User: How does a binder grip a helical surface crowded with lysine, arginine and glutamate, where nonpolar side chains are scarce? The target is tubulin-specific chaperone A, and the binder is a 73-residue helical miniprotein.

Target: MADPRVKELKIKTGVVKRLVKERESYEKEAEQHATKVEKMKAEGGDEYVIRKAVEVLQETRQMVPDCTRRLQQAVDDLSRLTESSEKDLAETEEFQTARTQLTTAQAALKA

Starting binder: SARREFLAEYEKYRLLLQEAAGDPRALNRAIVRGRDVLEELIERAVAEEDENFEEFLELVDEFDELIERIRNA

Backbone model:
């Protein structure tokens, strides 16, 4: 007697959690790349090597708004599921975990 | 079978992640593509009431752990 909404809560919570982490990772990666590019410029590095490093930085920076868009979509999906599931599933561990992850993700989106 | 398909895609992207270590562009592509594919297969497994659902979730967690090891290496 498996309620498919319990499995869906697990899946969608995982998607939200991973996207929060991915977005944070790309932000950190972009900061590290930007620091590296500035160091190369300050030390008089090869112009071609610097240009390629800037290209990588720009691609990494684009991953942040992409993750933000995907995260907002995943948050909306999980929110709808929790709203439709609350009457029946509010006391399940899966529902409570989803609500906690939504709080974390919404805070991340506001930052 | 659904399980065989999942394991094949999982192994494919696990190898792509390992090959992409040290190449940020390739790593980002493997992460995005691998997650899209594995998430689609898990959603299918729920729809088809596949008995291996929990195994697939465990493999996704292992996939995430591998990503973190590569990023922190």
């Amino acid at each position: 007697m498996a309620d498919p909404r319990v499995k869906e809560l697990k899946i969608k919570t995982g998607v939200v959690k991973r996207l929060v982490k991915e977005r944070e990772s790309y932000e950190k990666e972009a900061e590290q790349h930007a620091t590296k590019v500035e160091k190369m410029k300050a030390e008089g590095g090869d112009e071609y090597v610097i240009r390629k490093a800037v290209e990588v930085l720009q691609e990494t920076r684009q991953m942040v708004p992409d993750c933000t868009r995907r995260l907002q979509q995943a948050v909306d999906d999980l929110s709808r599921l929790t709203e439709s599931s609350e009457k029946d599933l509010a006391e399940t561990e899966e529902f409570q975990t989803a609500r906690t992850q939504l709080t974390t993700a919404q805070a991340a989106l506001k930052a | 079978s659904a399980r065989r398909e999942f394991l094949a895609e999982y192994e494919k992207y696990r190898l792509l992640l390992q090959e992409a270590a040290g190449d940020p562009r390739a790593l980002n592509r493997a992460i995005v593509r691998g997650r899209d594919v594995l998430e689609e297969l898990i959603e299918r497994a729920v729809a088809e009431e596949d008995e291996n659902f929990e195994e697939f979730l465990e493999l996704v967690d292992e996939f995430d752990e591998l990503i973190e090891r590569i990023r922190n290496a």

Reply: It has to accommodate both signs of charge while covering the nonpolar surface available. All structures here are computational models, and the binding outcomes are predicted from them, not measured. Each variant mutates the binder and is compared with the reference, the best design up to that point.

User: What does leucine in place of Ile31 do?

Reply: Ile31, on helix 2, grazes the target's Glu22 and Tyr26. Leucine is strongly disfavored by the calculation. No reliable binding arrangement emerges, so the side chain's branching may matter more than its light contacts suggest.

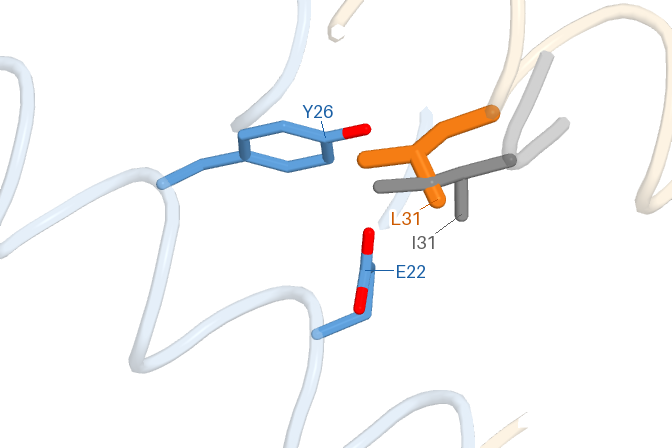
Leucine (orange) in place of Ile31 (gray), with the target's Glu22 and Tyr26 in blue. The close-ups each come from a single predicted structure, whose polar contacts are dashed; only those that persist from model to model count as bonds in the text.

User: And leucine in place of Ala2?

Reply: Ala2, on helix 1, makes no lasting contact with the target. This variant is predicted to improve binding and becomes the reference. Leu2 also stays off the interface, while binder Val46 trades target Ile11 for Glu8, and binder Glu43 nears that same glutamate. These shifts do not explain the gain.

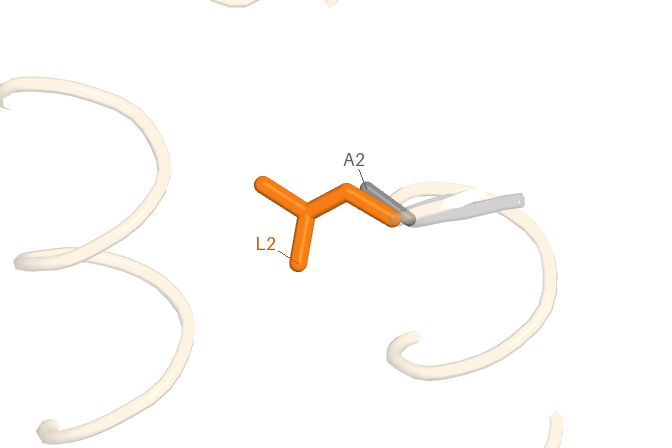
Leucine in place of Ala2, with no target residue near enough to show.

User: What about tyrosine in place of Ile42?

Reply: Ile42, on helix 2, rests against the target's Ile11. The variant scores below the reference. The binder sits differently, with tyrosine against target Arg18, perhaps because the ring is too bulky for the original spot.

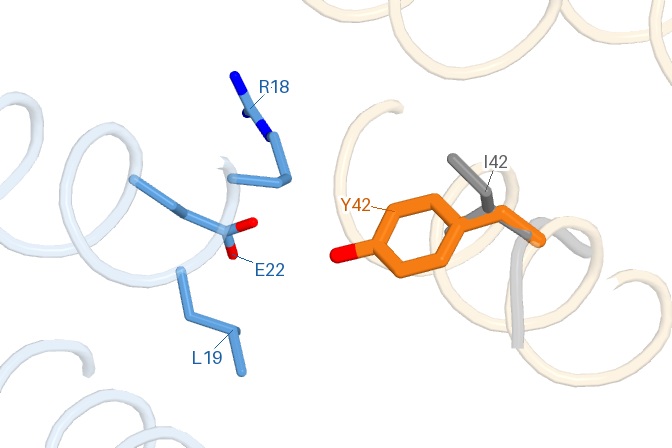
Tyrosine in place of Ile42, with the old binder overlaid on the new pose and the target's Arg18, Leu19 and Glu22.

User: Aspartate in place of Glu54?

Reply: Glu54, on helix 3, forms a salt bridge with target Lys10. Predicted binding is essentially unchanged, and the reference stays. The shorter aspartate only just reaches the lysine, suggesting that this bridge contributes little.

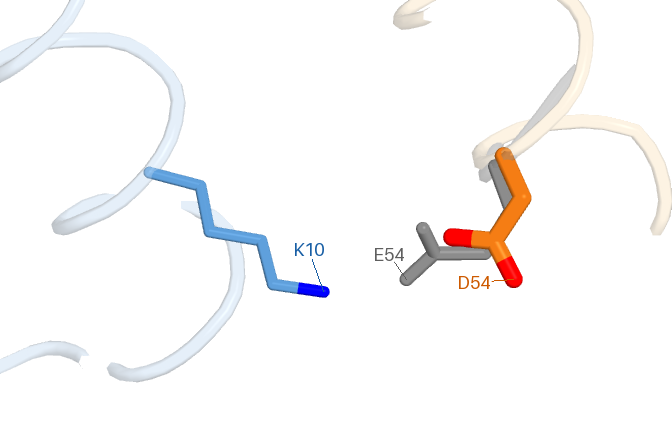
Aspartate in place of Glu54, beside the target's Lys10.

User: How does glutamate in place of Phe53 fare?

Reply: Phe53, on helix 3, lies against the target's Lys7 and Ile11. The variant is expected to be a much weaker binder. It has no dependable pose, plausibly because a carboxylate cannot replace a ring covering isoleucine and the hydrocarbon stem of lysine.

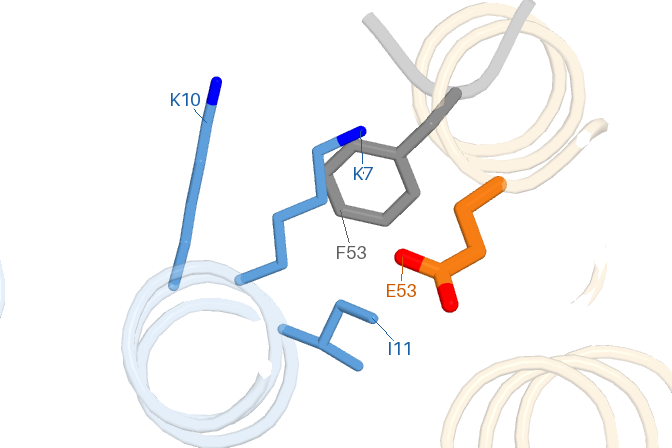
Glutamate in place of Phe53, with the target's Lys7, Lys10 and Ile11.

User: Isoleucine in place of Val46?

Reply: Val46, on helix 2, touches the target's Lys7 and Glu8. The mutation is predicted to impair binding. Isoleucine keeps both partners, but binder Glu43 loses contact with target Ile11, so the extra carbon may disturb the neighboring fit.

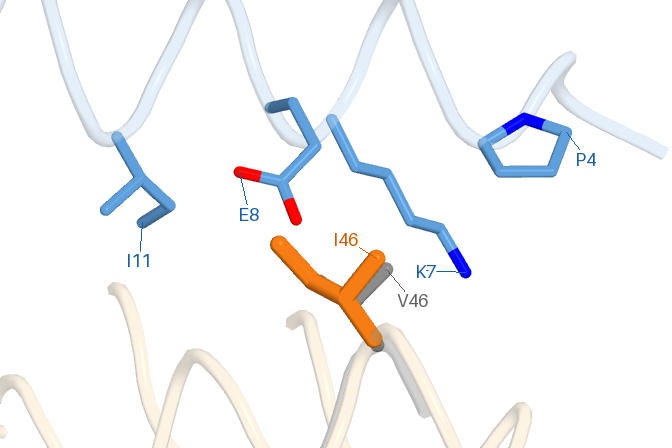
Isoleucine in place of Val46, with the target's Pro4, Lys7, Glu8 and Ile11.

User: What happens with arginine in place of Val60?

Reply: Val60, on helix 3, brushes the target's Arg18. This variant scores far below the reference. No convincing complex forms in the model, probably because a long, positive side chain crowds an already positive stretch of the target.

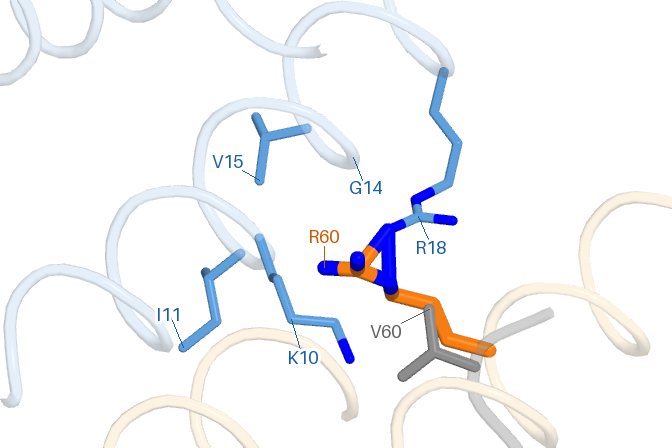
Arginine in place of Val60, with the target's Lys10, Ile11, Gly14, Val15 and Arg18.

User: Methionine in place of Phe53?

Reply: This replaces the ring that covers target Lys7 and Ile11. The calculation heavily disfavors it, and the binder's placement becomes uncertain. Being nonpolar is apparently not enough here, and the ring's flat, rigid shape may count.

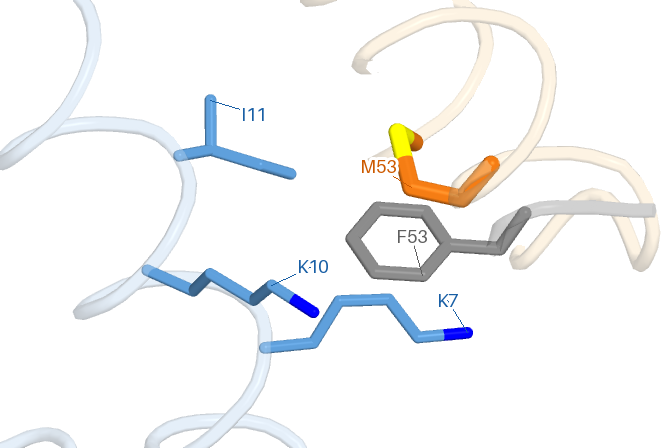
Methionine in place of Phe53, with the target's Lys7, Lys10 and Ile11.

User: And threonine in place of Val60?

Reply: Valine makes only glancing contact with target Arg18. The variant scores about level with the reference, which is retained. Threonine touches Arg18 just as lightly, and binder Glu68 is no longer close to target Glu22. Some polarity seems acceptable here if the size stays similar.

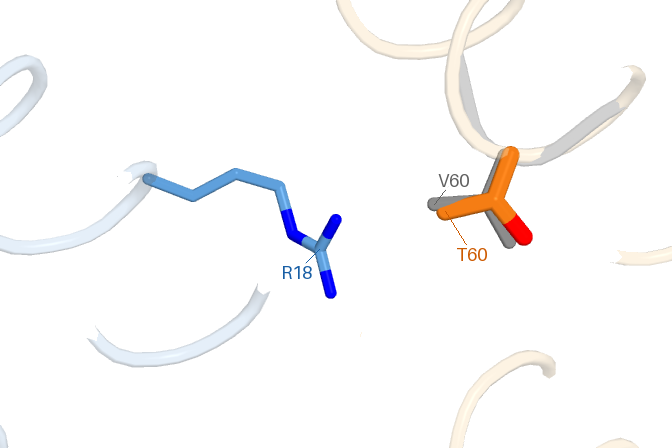
Threonine in place of Val60, near the target's Arg18.

User: What about aspartate in place of Arg71?

Reply: Arg71, on helix 3, forms a salt bridge with target Glu22 and leans on Ser25. Aspartate is predicted to diminish binding sharply. It lands near target Glu29 and the binder shifts, breaking the links from its Arg25 to target Glu59 and from its Asn28 to target Tyr26. Repulsion from this acidic patch is the likely cause.

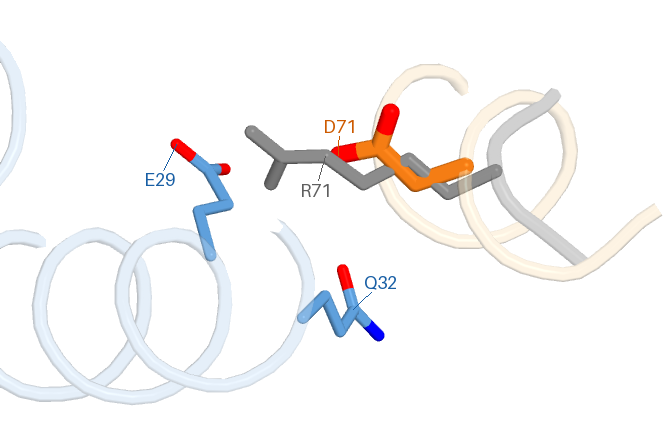
Aspartate in place of Arg71, with the old binder overlaid on the new pose and the target's Glu29 and Gln32.

User: Methionine in place of Asp36?

Reply: Asp36, on helix 2, pairs with target Arg70 in the starting model but has no consistent partner in the reference. A far weaker binder is expected. Methionine meets target Met63 in a different docking arrangement, so the new nonpolar contact may come at the expense of the wider fit.

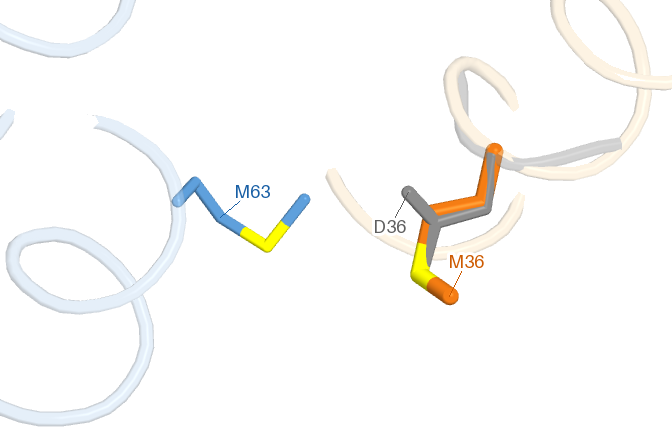
Methionine in place of Asp36, with the old binder overlaid on the new pose and the target's Met63.

User: How about glutamine in place of Phe53?

Reply: Phenylalanine spans the target's Lys7 and Ile11. Glutamine is disfavored by the calculation. The binder adopts another pose in which this residue retains only Ile11, again suggesting that the ring helps seat this end of the interface.

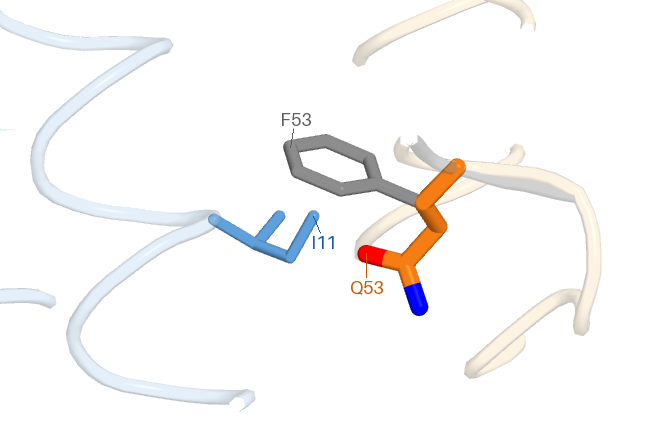
Glutamine in place of Phe53, with the old binder overlaid on the new pose and the target's Ile11.

User: What of arginine in place of Leu15, together with histidine in place of Arg35?

Reply: Leu15, on helix 1, has no regular target contact. Arg35, on helix 2, forms a salt bridge with target Glu22 but also presses against the like-charged Arg18. The pair is predicted to boost binding, and both mutations enter the reference. Arg15 finds no stable partner, while His35 keeps contact with Arg18 and gives up the bridge. A mostly neutral histidine may relieve repulsion, though neither mutation can be credited alone.

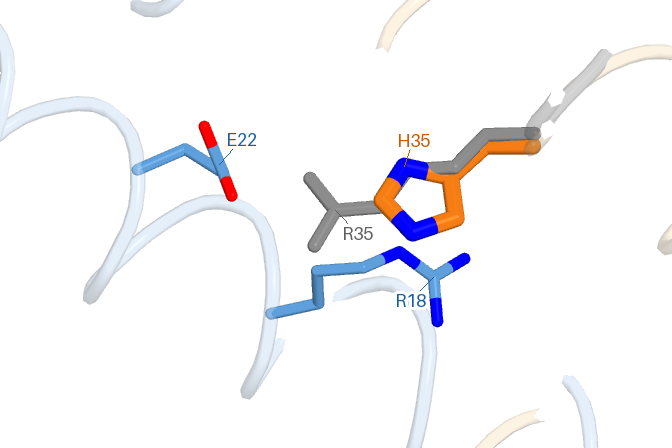
Histidine in place of Arg35, with the target's Arg18 and Glu22.

User: And glutamine in place of His35, with arginine in place of Val46?

Reply: His35 rests on target Arg18, and Val46 now touches target Pro4 and Lys7. The combination scores far below the reference. Gln35 still meets Arg18, and Arg46 lies across Lys7, Glu8 and Ile11, while binder Asn28 loses its hydrogen bond to target Tyr26. Excess bulk at position 46 would fit the isoleucine result, but either mutation could be responsible.

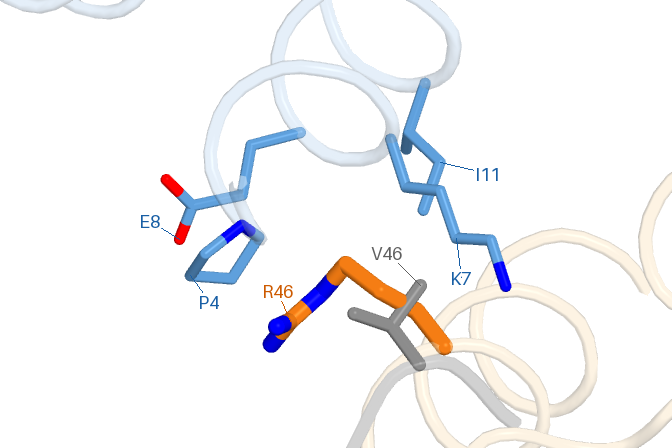
Arginine in place of Val46, with the target's Pro4, Lys7, Glu8 and Ile11.

User: Leucine in place of Ile42?

Reply: Ile42 still sits against target Ile11. Leucine is favored by the calculation and is carried into the reference. It keeps that contact, while binder Glu39 gains packing against target Arg18, and binder Asn28 moves its hydrogen bond from target Tyr26 to Glu29. Different branching at the same size may let helix 2 settle more snugly.

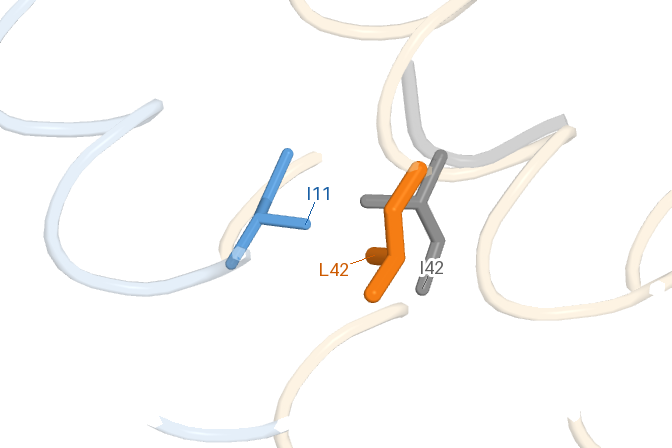
Leucine in place of Ile42, beside the target's Ile11.

User: What does histidine in place of Arg71 do?

Reply: Arg71 has its salt bridge to target Glu22 and a hydrogen bond to Ser25. Predicted binding hardly moves, so arginine stays. Histidine forms hydrogen bonds with target Glu22 and Glu29 and nestles against Ser25 and Tyr26, which may make up for the lost charge pair.

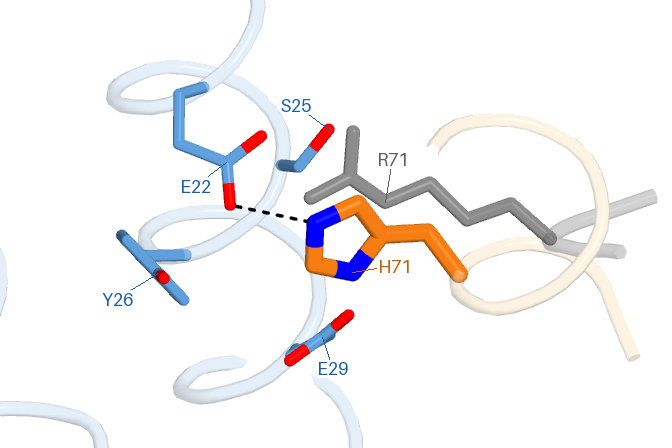
Histidine in place of Arg71, with the target's Glu22, Ser25, Tyr26 and Glu29.

User: And histidine in place of Glu39, with tyrosine in place of Phe53?

Reply: Glu39, on helix 2, touches target Val15 and forms a salt bridge with Arg18, while Phe53 covers target Lys7 and Ile11. Together the mutations are predicted to impair binding. His39 keeps only Val15. Tyr53 retains both contacts and adds a hydrogen bond to the Lys7 backbone, but binder Glu54 loses its bridge to target Lys10. The lost charge pairs may be the cost, although the two mutations' effects cannot be separated.

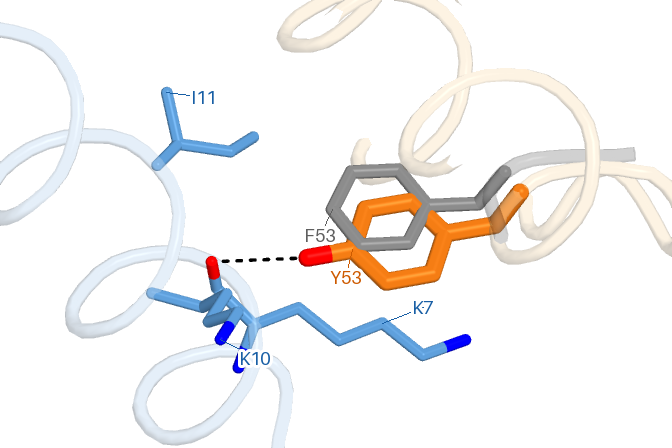
Tyrosine in place of Phe53, with the target's Lys7, Lys10 and Ile11.

User: Which design ranks highest overall?

Reply: It carries leucine in place of Ala2, arginine in place of Leu15, histidine in place of Arg35 and leucine in place of Ile42. It is expected to be a much stronger binder than the start, and its interface is modelled with confidence.

Final binder: SLRREFLAEYEKYRRLLQEAAGDPRALNRAIVRGHDVLEELLERAVAEEDENFEEFLELVDEFDELIERIRNA

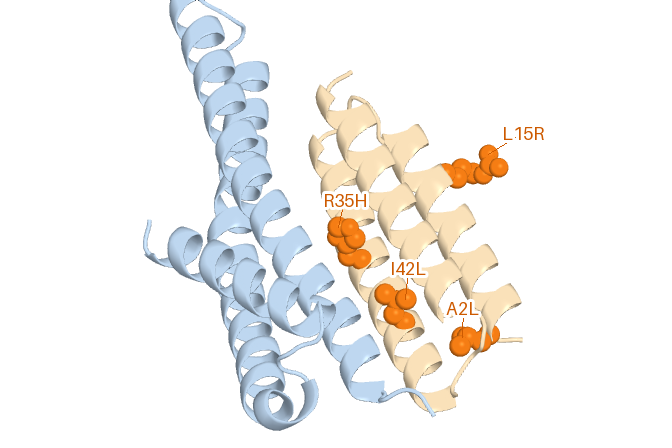
The final complex, with the target pale blue, the binder pale orange and the side chains that differ from the start as orange spheres.

User: So what does this target want from a binder?

Reply: Around the target's Lys7 and Ile11, the predictions favor closely fitted nonpolar side chains: phenylalanine at binder position 53, leucine at 42 and a compact valine at 46. In the middle, they favor surrounding target Arg18 with the binder's acidic Glu39 and Asp64, plus His35, whose support comes only jointly with Arg15. Near target Glu22 and Glu29, they favor a hydrogen-bond donor at position 71, either arginine or histidine. Modelled salt bridges also join binder Arg25, Glu43 and Glu68 to target Glu59, Lys12 and Lys21, respectively.

The predictions argue against removing the ring at 53, enlarging 42 or 46, and placing aspartate at 71 or methionine at 36. Even lightly touching positions deserve care: the calculation prefers isoleucine to leucine at 31, and a small valine or threonine to arginine at 60.